# Nanobody design against a cyanobacterial DUF1311 protein

The target is a DUF1311 domain-containing protein from Cyanophyceae.

Target sequence: MIGGSMKQQHIAWVTGLAIALGVSLVGHKTQTLQAQAPNVDCQAPRGTPEYNYCAQEHYAEVDTKLNRVYQDWKERLNPAAQTKLTDAALDWIDYRDAHCAFDVREAIGGTGYSAYLNDCLASLTEARTAELEYQTTLIP

Starting nanobody, numbered sequentially along the chain: QVQLQESGGGLVQAGGSLRLSCAASGSTLSGLRAGWYRQAPGKQREFVAISAFQLIIYAGSVKGRFTISRDNAKNTVYLQMNSLEPEDTAVYYCNVKKDLRDYWGQGTQVTVSA

Here is the predicted structure of the unmutated complex.
Amino acid sequence: MIGGSMKQQHIAWVTGLAIALGVSLVGHKTQTLQAQAPNVDCQAPRGTPEYNYCAQEHYAEVDTKLNRVYQDWKERLNPAAQTKLTDAALDWIDYRDAHCAFDVREAIGGTGYSAYLNDCLASLTEARTAELEYQTTLIP
Amino acid sequence: QVQLQESGGGLVQAGGSLRLSCAASGSTLSGLRAGWYRQAPGKQREFVAISAFQLIIYAGSVKGRFTISRDNAKNTVYLQMNSLEPEDTAVYYCNVKKDLRDYWGQGTQVTVSA
């Protein structure tokens, strides 16, 4: 399937847990990668902008943990099992995204949409992480 | 609405490297799932790499050789391909998912000669 073409802004290459870029030395160009967080107390967010920010930060945190658990688990598996884990991860991502798009459909266009979406994504990501963590305890 | 343009493909000898770029317009890539797929002649399009925010998933066949990354300032996602093999020969497609819709580029040809 071939779509159109064009460009949009996105997170500057920060893909995967610091596969190299995000853990770069302090002071080396990383300033442009680290948008300074607002001075927000996420234990007491104020107003919709802070709720949206905190929901995204929470999702980023749990997604980072999932990536770590997934990579650690994958490295323990033989190649055939790695293929199965990869296939499961792809299906799970599609499920999570579809579920959350449905779950927050009524918030589309509202100022709090980002918070609802990121909360949904975070909830499913935490659950998936727990599933993977439990499975690692079952391996002899 | 999201438009994607791949570039950086070409002919390279086995063992070489290429970096593919996918420039997006019509929406920021920030926070969106982005990925790379490829299709060799006579085969189905297959998954290569996906960045679902912080979670990164690679196909087993490219593990350790390919790296997906992004550049916010250029609204661009990249695929760094190292240690290329003839079986990597394919048309490479950029994919972005927004609001459950898949958006695809037109593809860029990568040919790896033995």
């Amino acid at each position: 399937m071939i779509g159109g073409s064009m460009k949009q802004q996105h997170i500057a290459w920060v893909t995967g847990l610091a596969i190299a870029l995000g853990v770069s030395l302090v002071g080396h160009k990383t300033q442009t990668l680290q948008a300074q967080a607002p001075n927000v107390d996420c234990q007491a967010p104020r107003g919709t902008p802070e709720y949206n920010y905190c929901a995204q930060e929470h999702y980023a945190e749990v997604d980072t943990k999932l990536n770590r658990v997934y990579q650690d688990w994958k490295e323990r598996l033989n190649p055939a099992a790695q293929t199965k884990l990869t296939d499961a991860a792809l299906d799970w991502i599609d499920y999570r995204d579809a579920h959350c798009a449905f779950d927050v459909r009524e918030a589309i266009g509202g100022t709090g949409y980002s918070a609802y979406l990121n909360d949904c994504l975070a909830s499913l990501t935490e659950a998936r992480t727990a599933e993977l963590e439990y499975q690692t305890t079952l391996i002899p | 609405q999201v438009q994607l343009q791949e570039s950086g493909g070409g002919l390279v000898q086995a063992g070489g490297s290429l970096r593919l770029s996918c420039a997006a317009s019509g929406s920021t890539l920030s926070g969106l799932r982005a990925g790379w797929y490829r299709q060799a002649p006579g085969k189905q399009r297959e998954f290569v790499a996906i960045s679902a925010f912080q979670l990164i998933i690679y196909a087993g066949s490219v593990k350790g050789r390919f790296t997906i990354s992004r550049d916010n300032a250029k609204n661009t996602v990249y695929l760094q391909m190292n240690s290329l093999e003839p079986e990597d020969t394919a048309v490479y497609y950029c994919n972005v998912k927004k609001d459950l819709r898949d958006y695809w580029g037109q593809g860029t040809q990568v040919t790896v000669s033995a």

All structures and binding effects here are computed predictions, so experiments could tell a different story.

## CDR2 and the loops around it

The first candidate is G31Y+A52W+Q54K. In the starting binder, Gly31 has no steady contact, Ala52 rests on the target's Ile93, and Gln54 lies against its Asp63 and Thr64, with a backbone hydrogen bond to Asp63. If we introduce these replacements, the prediction is looser binding. No reliable pose emerges. Tryptophan may be too bulky for alanine's place, but the three effects cannot be separated. The starting design remains the current lead.

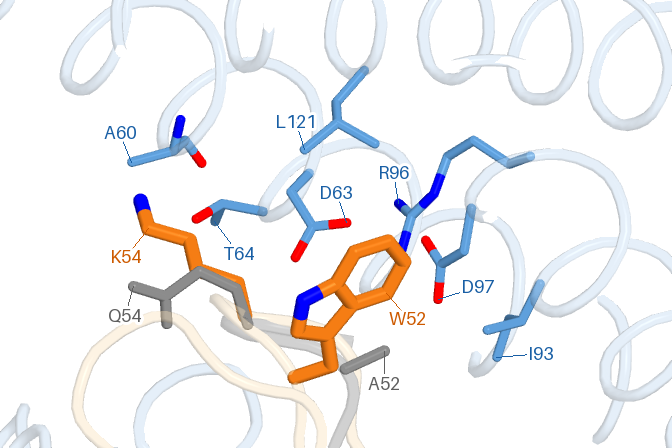
A52W and Q54K (old side chains gray, new ones orange) overlaid on the earlier pose, with target residues including Asp63, Thr64 and Ile93 in blue. Here and below, any dashes link polar atoms that lie close in one sampled model; the description keeps to bonds found in a majority of the models.

G26T changes a CDR1 glycine that has no lasting contact with the target. The modelled interface after this replacement is plausibly as stable as before. Thr26 also stays unengaged, which probably explains the indifference, although the pose shifts and binder Ile57 loses touch with target Ile93. The replacement is not kept.

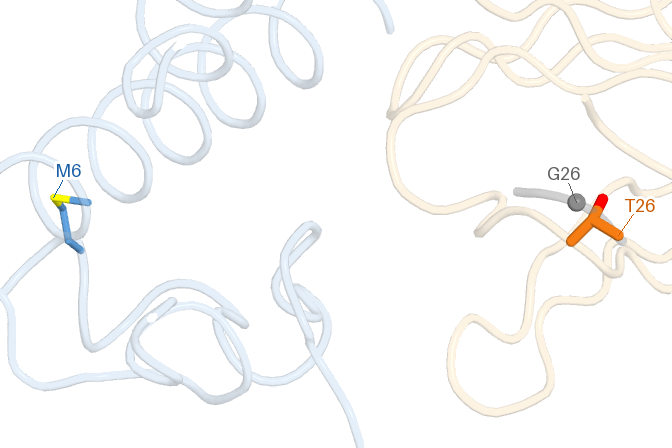
G26T, shown with the target's Met6.

Next is L29V+S51P+L100P. Binder Leu29 and Ser51 make no steady contacts, while Leu100 in CDR3 leans on the target's Asp97, Ala98 and Ala101. For this variant, the interface is predicted to bind worse, and its pose is uncertain. Proline restricts the backbone and cannot donate a backbone hydrogen bond, so either proline could distort its loop. The current lead stands.

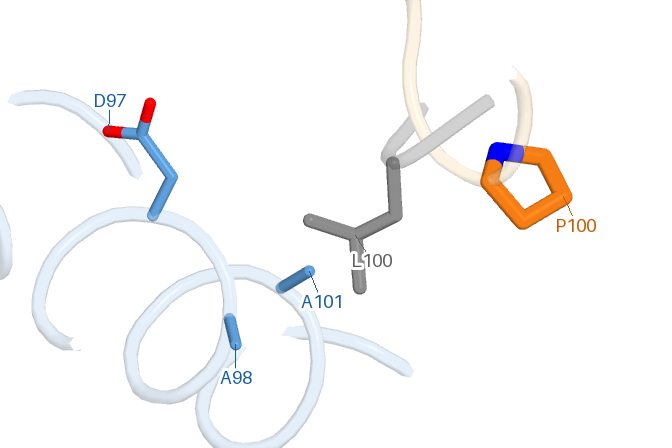
L100P overlaid on the earlier pose, beside target Asp97, Ala98 and Ala101.

L29Y+S51G+K97R revisits the same two unengaged binder positions and changes Lys97, which only grazes the target's Asp94 and Asp97. As long as this trio is included, the binder is expected to underperform the current lead. It has no dependable pose, and the few original contacts offer little explanation. We leave it behind.

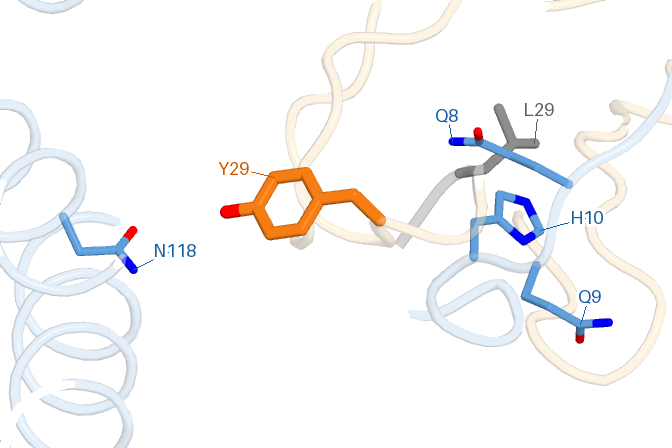
L29Y overlaid on the earlier pose, with target Gln8, Gln9, His10 and Asn118.

## The helical face from Asp63 to Ile93

Q54V replaces the binder glutamine that lies against target Asp63 and Thr64 and hydrogen-bonds to Asp63 through its backbone. If we introduce Q54V, the model shows much tighter binding. Val54 keeps those contacts and adds the target's Asn67. The pose shifts, and binder Phe53 reaches target Gln56.

The hydrogen bond belongs to the main chain, so it does not need glutamine's amide. A nonpolar side chain probably sits against this helix more cheaply than a polar one that must shed water. Q54V is carried forward in the current lead.

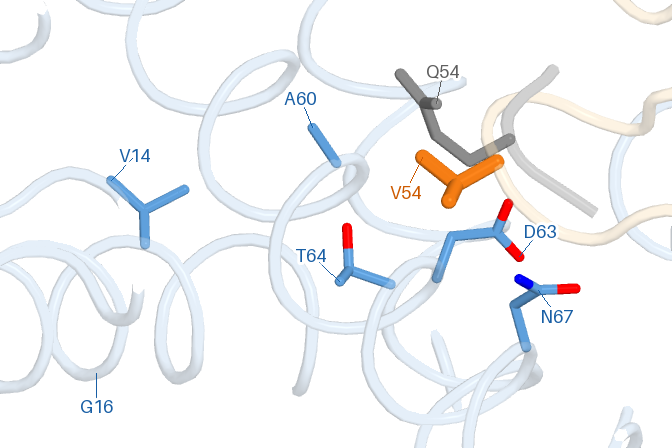
Q54V among target Ala60, Asp63, Thr64 and Asn67.

I57G removes a binder side chain that nestles against the target's Tyr70, Ala89, Leu90 and Ile93. The predicted interface after I57G is plausibly far less stable, with no convincing pose. Glycine likely leaves this hydrophobic patch uncovered and makes the backbone more flexible too. Ile57 stays.

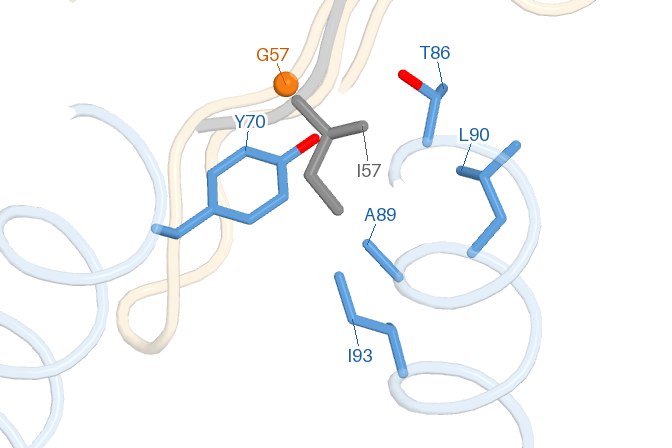
I57G overlaid on the earlier pose, facing target Tyr70, Ala89, Leu90 and Ile93.

R33W+F53Y+I57M alters three contacting positions. In the current lead, Arg33 touches target Ile93 and forms salt bridges with Asp94 and Asp97. Phe53 covers target Gln56, Tyr59 and Ala60 and makes a backbone hydrogen bond to Asp63, while Ile57 occupies the patch just described. For this variant, the interface is computed to bind far worse, and the binder cannot be placed reliably. Lost charge, added bulk and a reshaped side chain at 57 could each contribute. None of the three is kept.

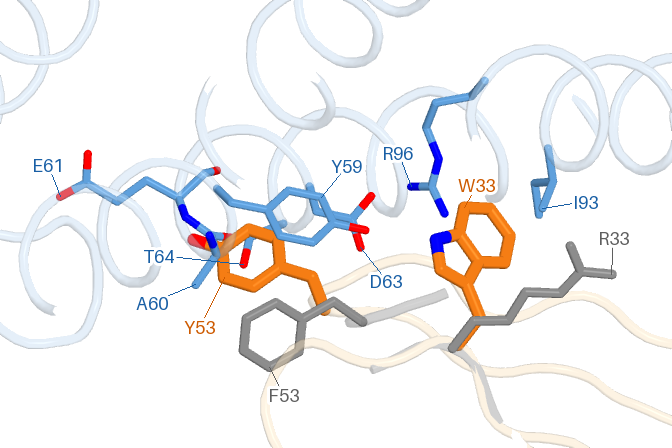
R33W and F53Y overlaid on the earlier pose, near target Tyr59, Ala60, Asp63, Ile93 and Arg96.

L55F changes the binder leucine that sits among target Leu66, Asn67, Tyr70 and Ile93, with its backbone bonded to Asp63. As long as L55F is included, the binder is predicted to outbind the current lead. Phe55 keeps the hydrogen bond and the contacts with Leu66, Asn67 and Tyr70, but trades Ile93 for Trp92. Its ring plausibly fills this partly aromatic pocket more fully.

The pose adjusts as well. Binder Phe53 settles against target Asp63 as Val54 eases off it, and Ile57 leaves target Tyr70 and Ile93. The current lead now carries Q54V+L55F.

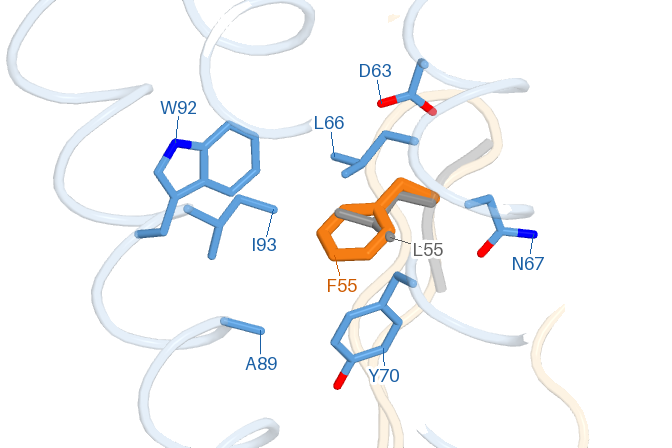
L55F with target Leu66, Asn67, Tyr70, Trp92 and Ile93.

R33G+V54I+F55W follows. Binder Arg33 holds its salt bridges beside target Ile93, Val54 touches Thr64 and Asn67, and Phe55 fills the pocket reaching Trp92. Both Val54 and Phe55 make backbone hydrogen bonds to target Asp63. If we introduce all three replacements, we see much looser predicted binding.

In the shifted pose, Gly33 has no steady partner, Ile54 only brushes target Asp63 and Asn67, and Trp55 lies on Tyr70, Ala89 and Ile93. The backbone bonds from 54 and 55 are gone, as is binder Phe53's contact with target Gln56. Tryptophan may be prying the loop away, though it is not tested alone. The current lead is unchanged.

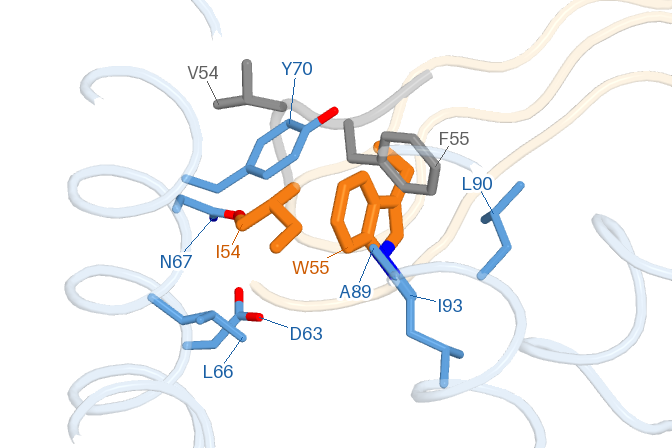
F55W and V54I, with the old binder overlaid on the new pose, near target Asp63, Asn67, Tyr70, Ala89 and Ile93.

## The charged patch around Asp94 and Asp97

R33T, by itself, shortens the binder arginine that touches target Ile93 and pairs with Asp94 and Asp97. The modelled interface after R33T is plausibly less stable. Thr33 hydrogen-bonds to the target's Arg96 and Asp97, the pose moves, and binder Phe53 loses target Gln56. In this setting, the new bonds apparently do not make up for the lost salt bridges and nonpolar contact. The current lead keeps Arg33.

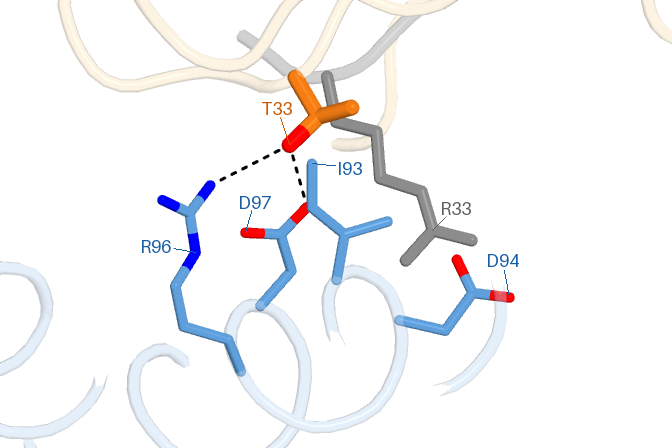
R33T beside target Ile93, Asp94, Arg96 and Asp97.

## CDR2 along Thr64, Tyr70 and Leu90

F55N puts a small amide where the binder's ring meets target Leu66, Asn67, Tyr70 and Trp92. For the F55N variant, the interface is predicted to bind far worse, and no trustworthy pose is found. Asparagine is probably too short and too polar for a pocket that accepts leucine and prefers phenylalanine. Phe55 stays.

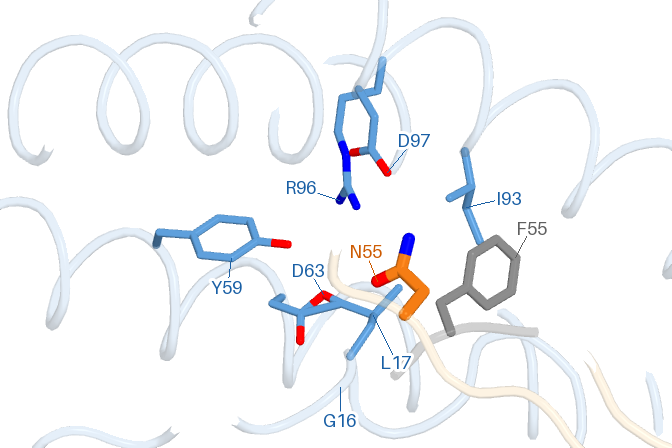
F55N with target Tyr59, Asp63, Ile93, Arg96 and Asp97.

V54L lengthens the binder side chain lying on target Thr64 and Asn67. As long as V54L is included, the binder is expected to track the current lead closely. Leu54 preserves the backbone bond to target Asp63 and now rests on Ala60 and Asp63. Binder Phe55 and Ile57 regain target Ile93, and Leu100 regains Asp97, while Phe53 lifts off Gln56 and Asp63. These gains and losses seem to cancel, and valine is retained.

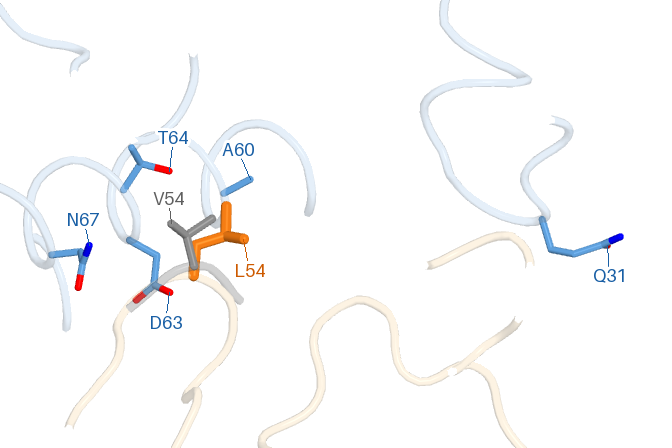
V54L near target Ala60, Asp63, Thr64 and Asn67.

I57L moves the branch point of the binder side chain that now touches target Ala89 and Leu90. If we introduce I57L, the computed result is looser binding. Leu57 keeps both contacts and even adds target Tyr70. However, binder Phe55 swaps target Trp92 for Ile93, and binder Lys63 comes close to target Lys74, another positive charge. The poorer seating of the ring or that repulsion may outweigh the added contact. Isoleucine remains.

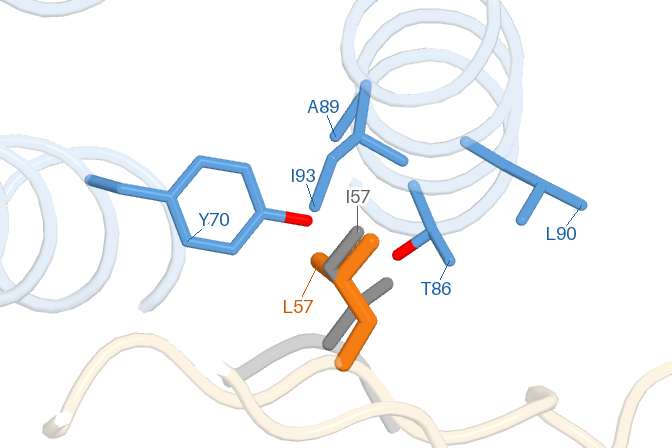
I57L against target Tyr70, Thr86, Ala89, Leu90 and Ile93.

V54M offers a flexible side chain in place of the binder valine on target Thr64 and Asn67. The predicted interface after V54M is plausibly just as stable. Met54 keeps Thr64 and the backbone bond to Asp63 but lets go of Asn67, while binder Ile57 picks up target Ile93. Since valine, leucine and methionine fare alike, nonpolar character seems to matter more here than exact shape. The current lead keeps Val54.

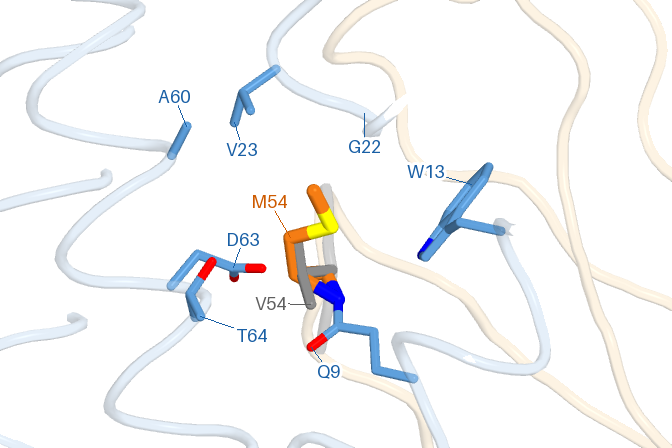
V54M, with the old binder overlaid on the new pose, near target Ala60, Asp63 and Thr64.

## CDR1 and CDR2 across the helices

R33N+F55R+I56F changes the binder's salt-bridging Arg33, its pocket-filling Phe55, and Ile56, whose backbone hydrogen-bonds to target Asn67 and Gln71. For this variant, the interface is modelled to bind far worse, with no credible pose. A charge in the largely hydrophobic pocket is a likely problem, in keeping with F55N, but the other replacements may share the blame. All three are dropped.

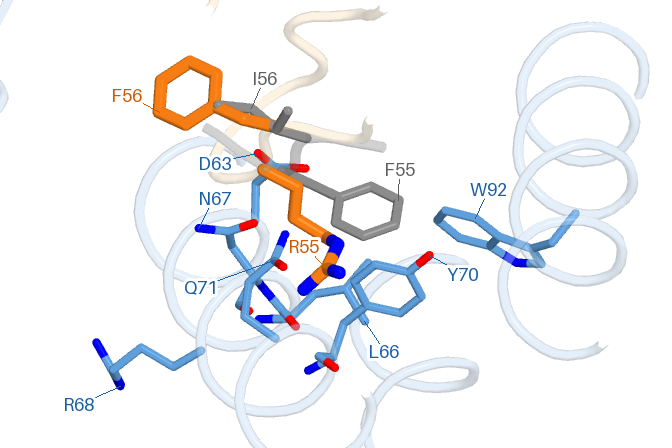
F55R and I56F overlaid on the earlier pose, with target Leu66, Asn67, Tyr70, Gln71 and Trp92.

In G31S+R33T+F53L, the outgoing Gly31 only skims target Gln56 and Tyr59, and Arg33 touches Ile93 and pairs with Asp94 and Asp97. Binder Phe53 spreads over target Gln56, Tyr59, Ala60 and Asp63. As long as these replacements are included, the binder is predicted to outbind the current lead.

Ser31 rests on target Tyr59 and hydrogen-bonds to Asn118, and Thr33 again bonds to Arg96 and Asp97. Leu53 keeps target Tyr59, Ala60 and the backbone bond to Asp63. Elsewhere, binder Val54 settles back onto target Asp63, and binder Lys97 forms a salt bridge with target Asp94, perhaps standing in for the arginine.

R33T alone lowered predicted binding, so its cost is evidently offset or removed in this company. We cannot tell how much is owed to G31S or F53L. All three are carried forward.

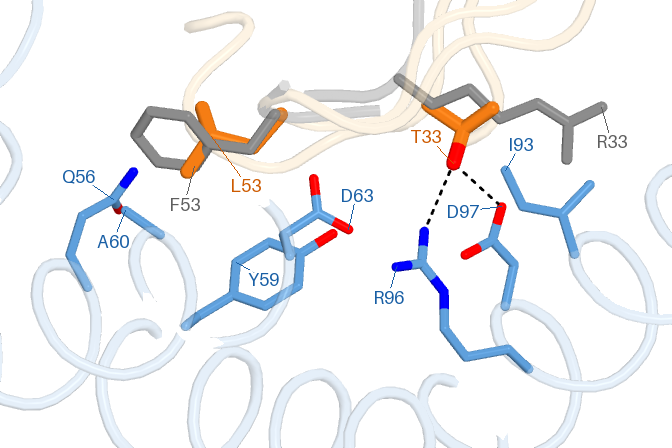
F53L and R33T with target Tyr59, Ala60, Asp63, Arg96 and Asp97.

## What this target wants from a binder

The best design overall is G31S+R33T+F53L+Q54V+L55F. It has a confidently modelled interface and is predicted to bind far better than the starting nanobody.

Final sequence: QVQLQESGGGLVQAGGSLRLSCAASGSTLSSLTAGWYRQAPGKQREFVAISALVFIIYAGSVKGRFTISRDNAKNTVYLQMNSLEPEDTAVYYCNVKKDLRDYWGQGTQVTVSA

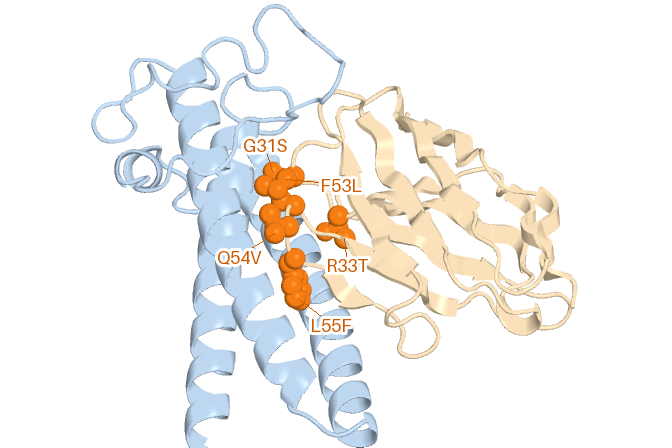
The final complex, with the target in pale blue, the binder in pale orange and the side chains that differ from the start as orange spheres.

The predictions favor an interface carried by binder positions 53 to 57 in CDR2. The backbone of 53 to 55 hydrogen-bonds to target Asp63, and that of 56 to Asn67 and Gln71. Among the side chains, the preference is for valine, leucine or methionine at 54, phenylalanine at 55 reaching toward target Trp92, and isoleucine at 57 over Ala89 and Leu90.

Around that core, the predictions favor small hydroxyl side chains at 31 and 33 together with leucine at 53, supported only as a set. Without the other two changes, arginine does better than threonine at 33. In the final model, binder Phe47 covers target Leu90, and Leu100 covers Ala98 and Ala101. Polar support comes from binder Lys97, Asp99 and Lys63, which meet target Asp94, Tyr113 and Gln82, respectively.

The clearest things to avoid are a small polar residue at 55 and glycine or even leucine at 57. Tryptophan at 33, 52 or 55, arginine at 55, and proline at 51 or 100 also deserve caution, although they appear only in combinations with weaker predicted binding.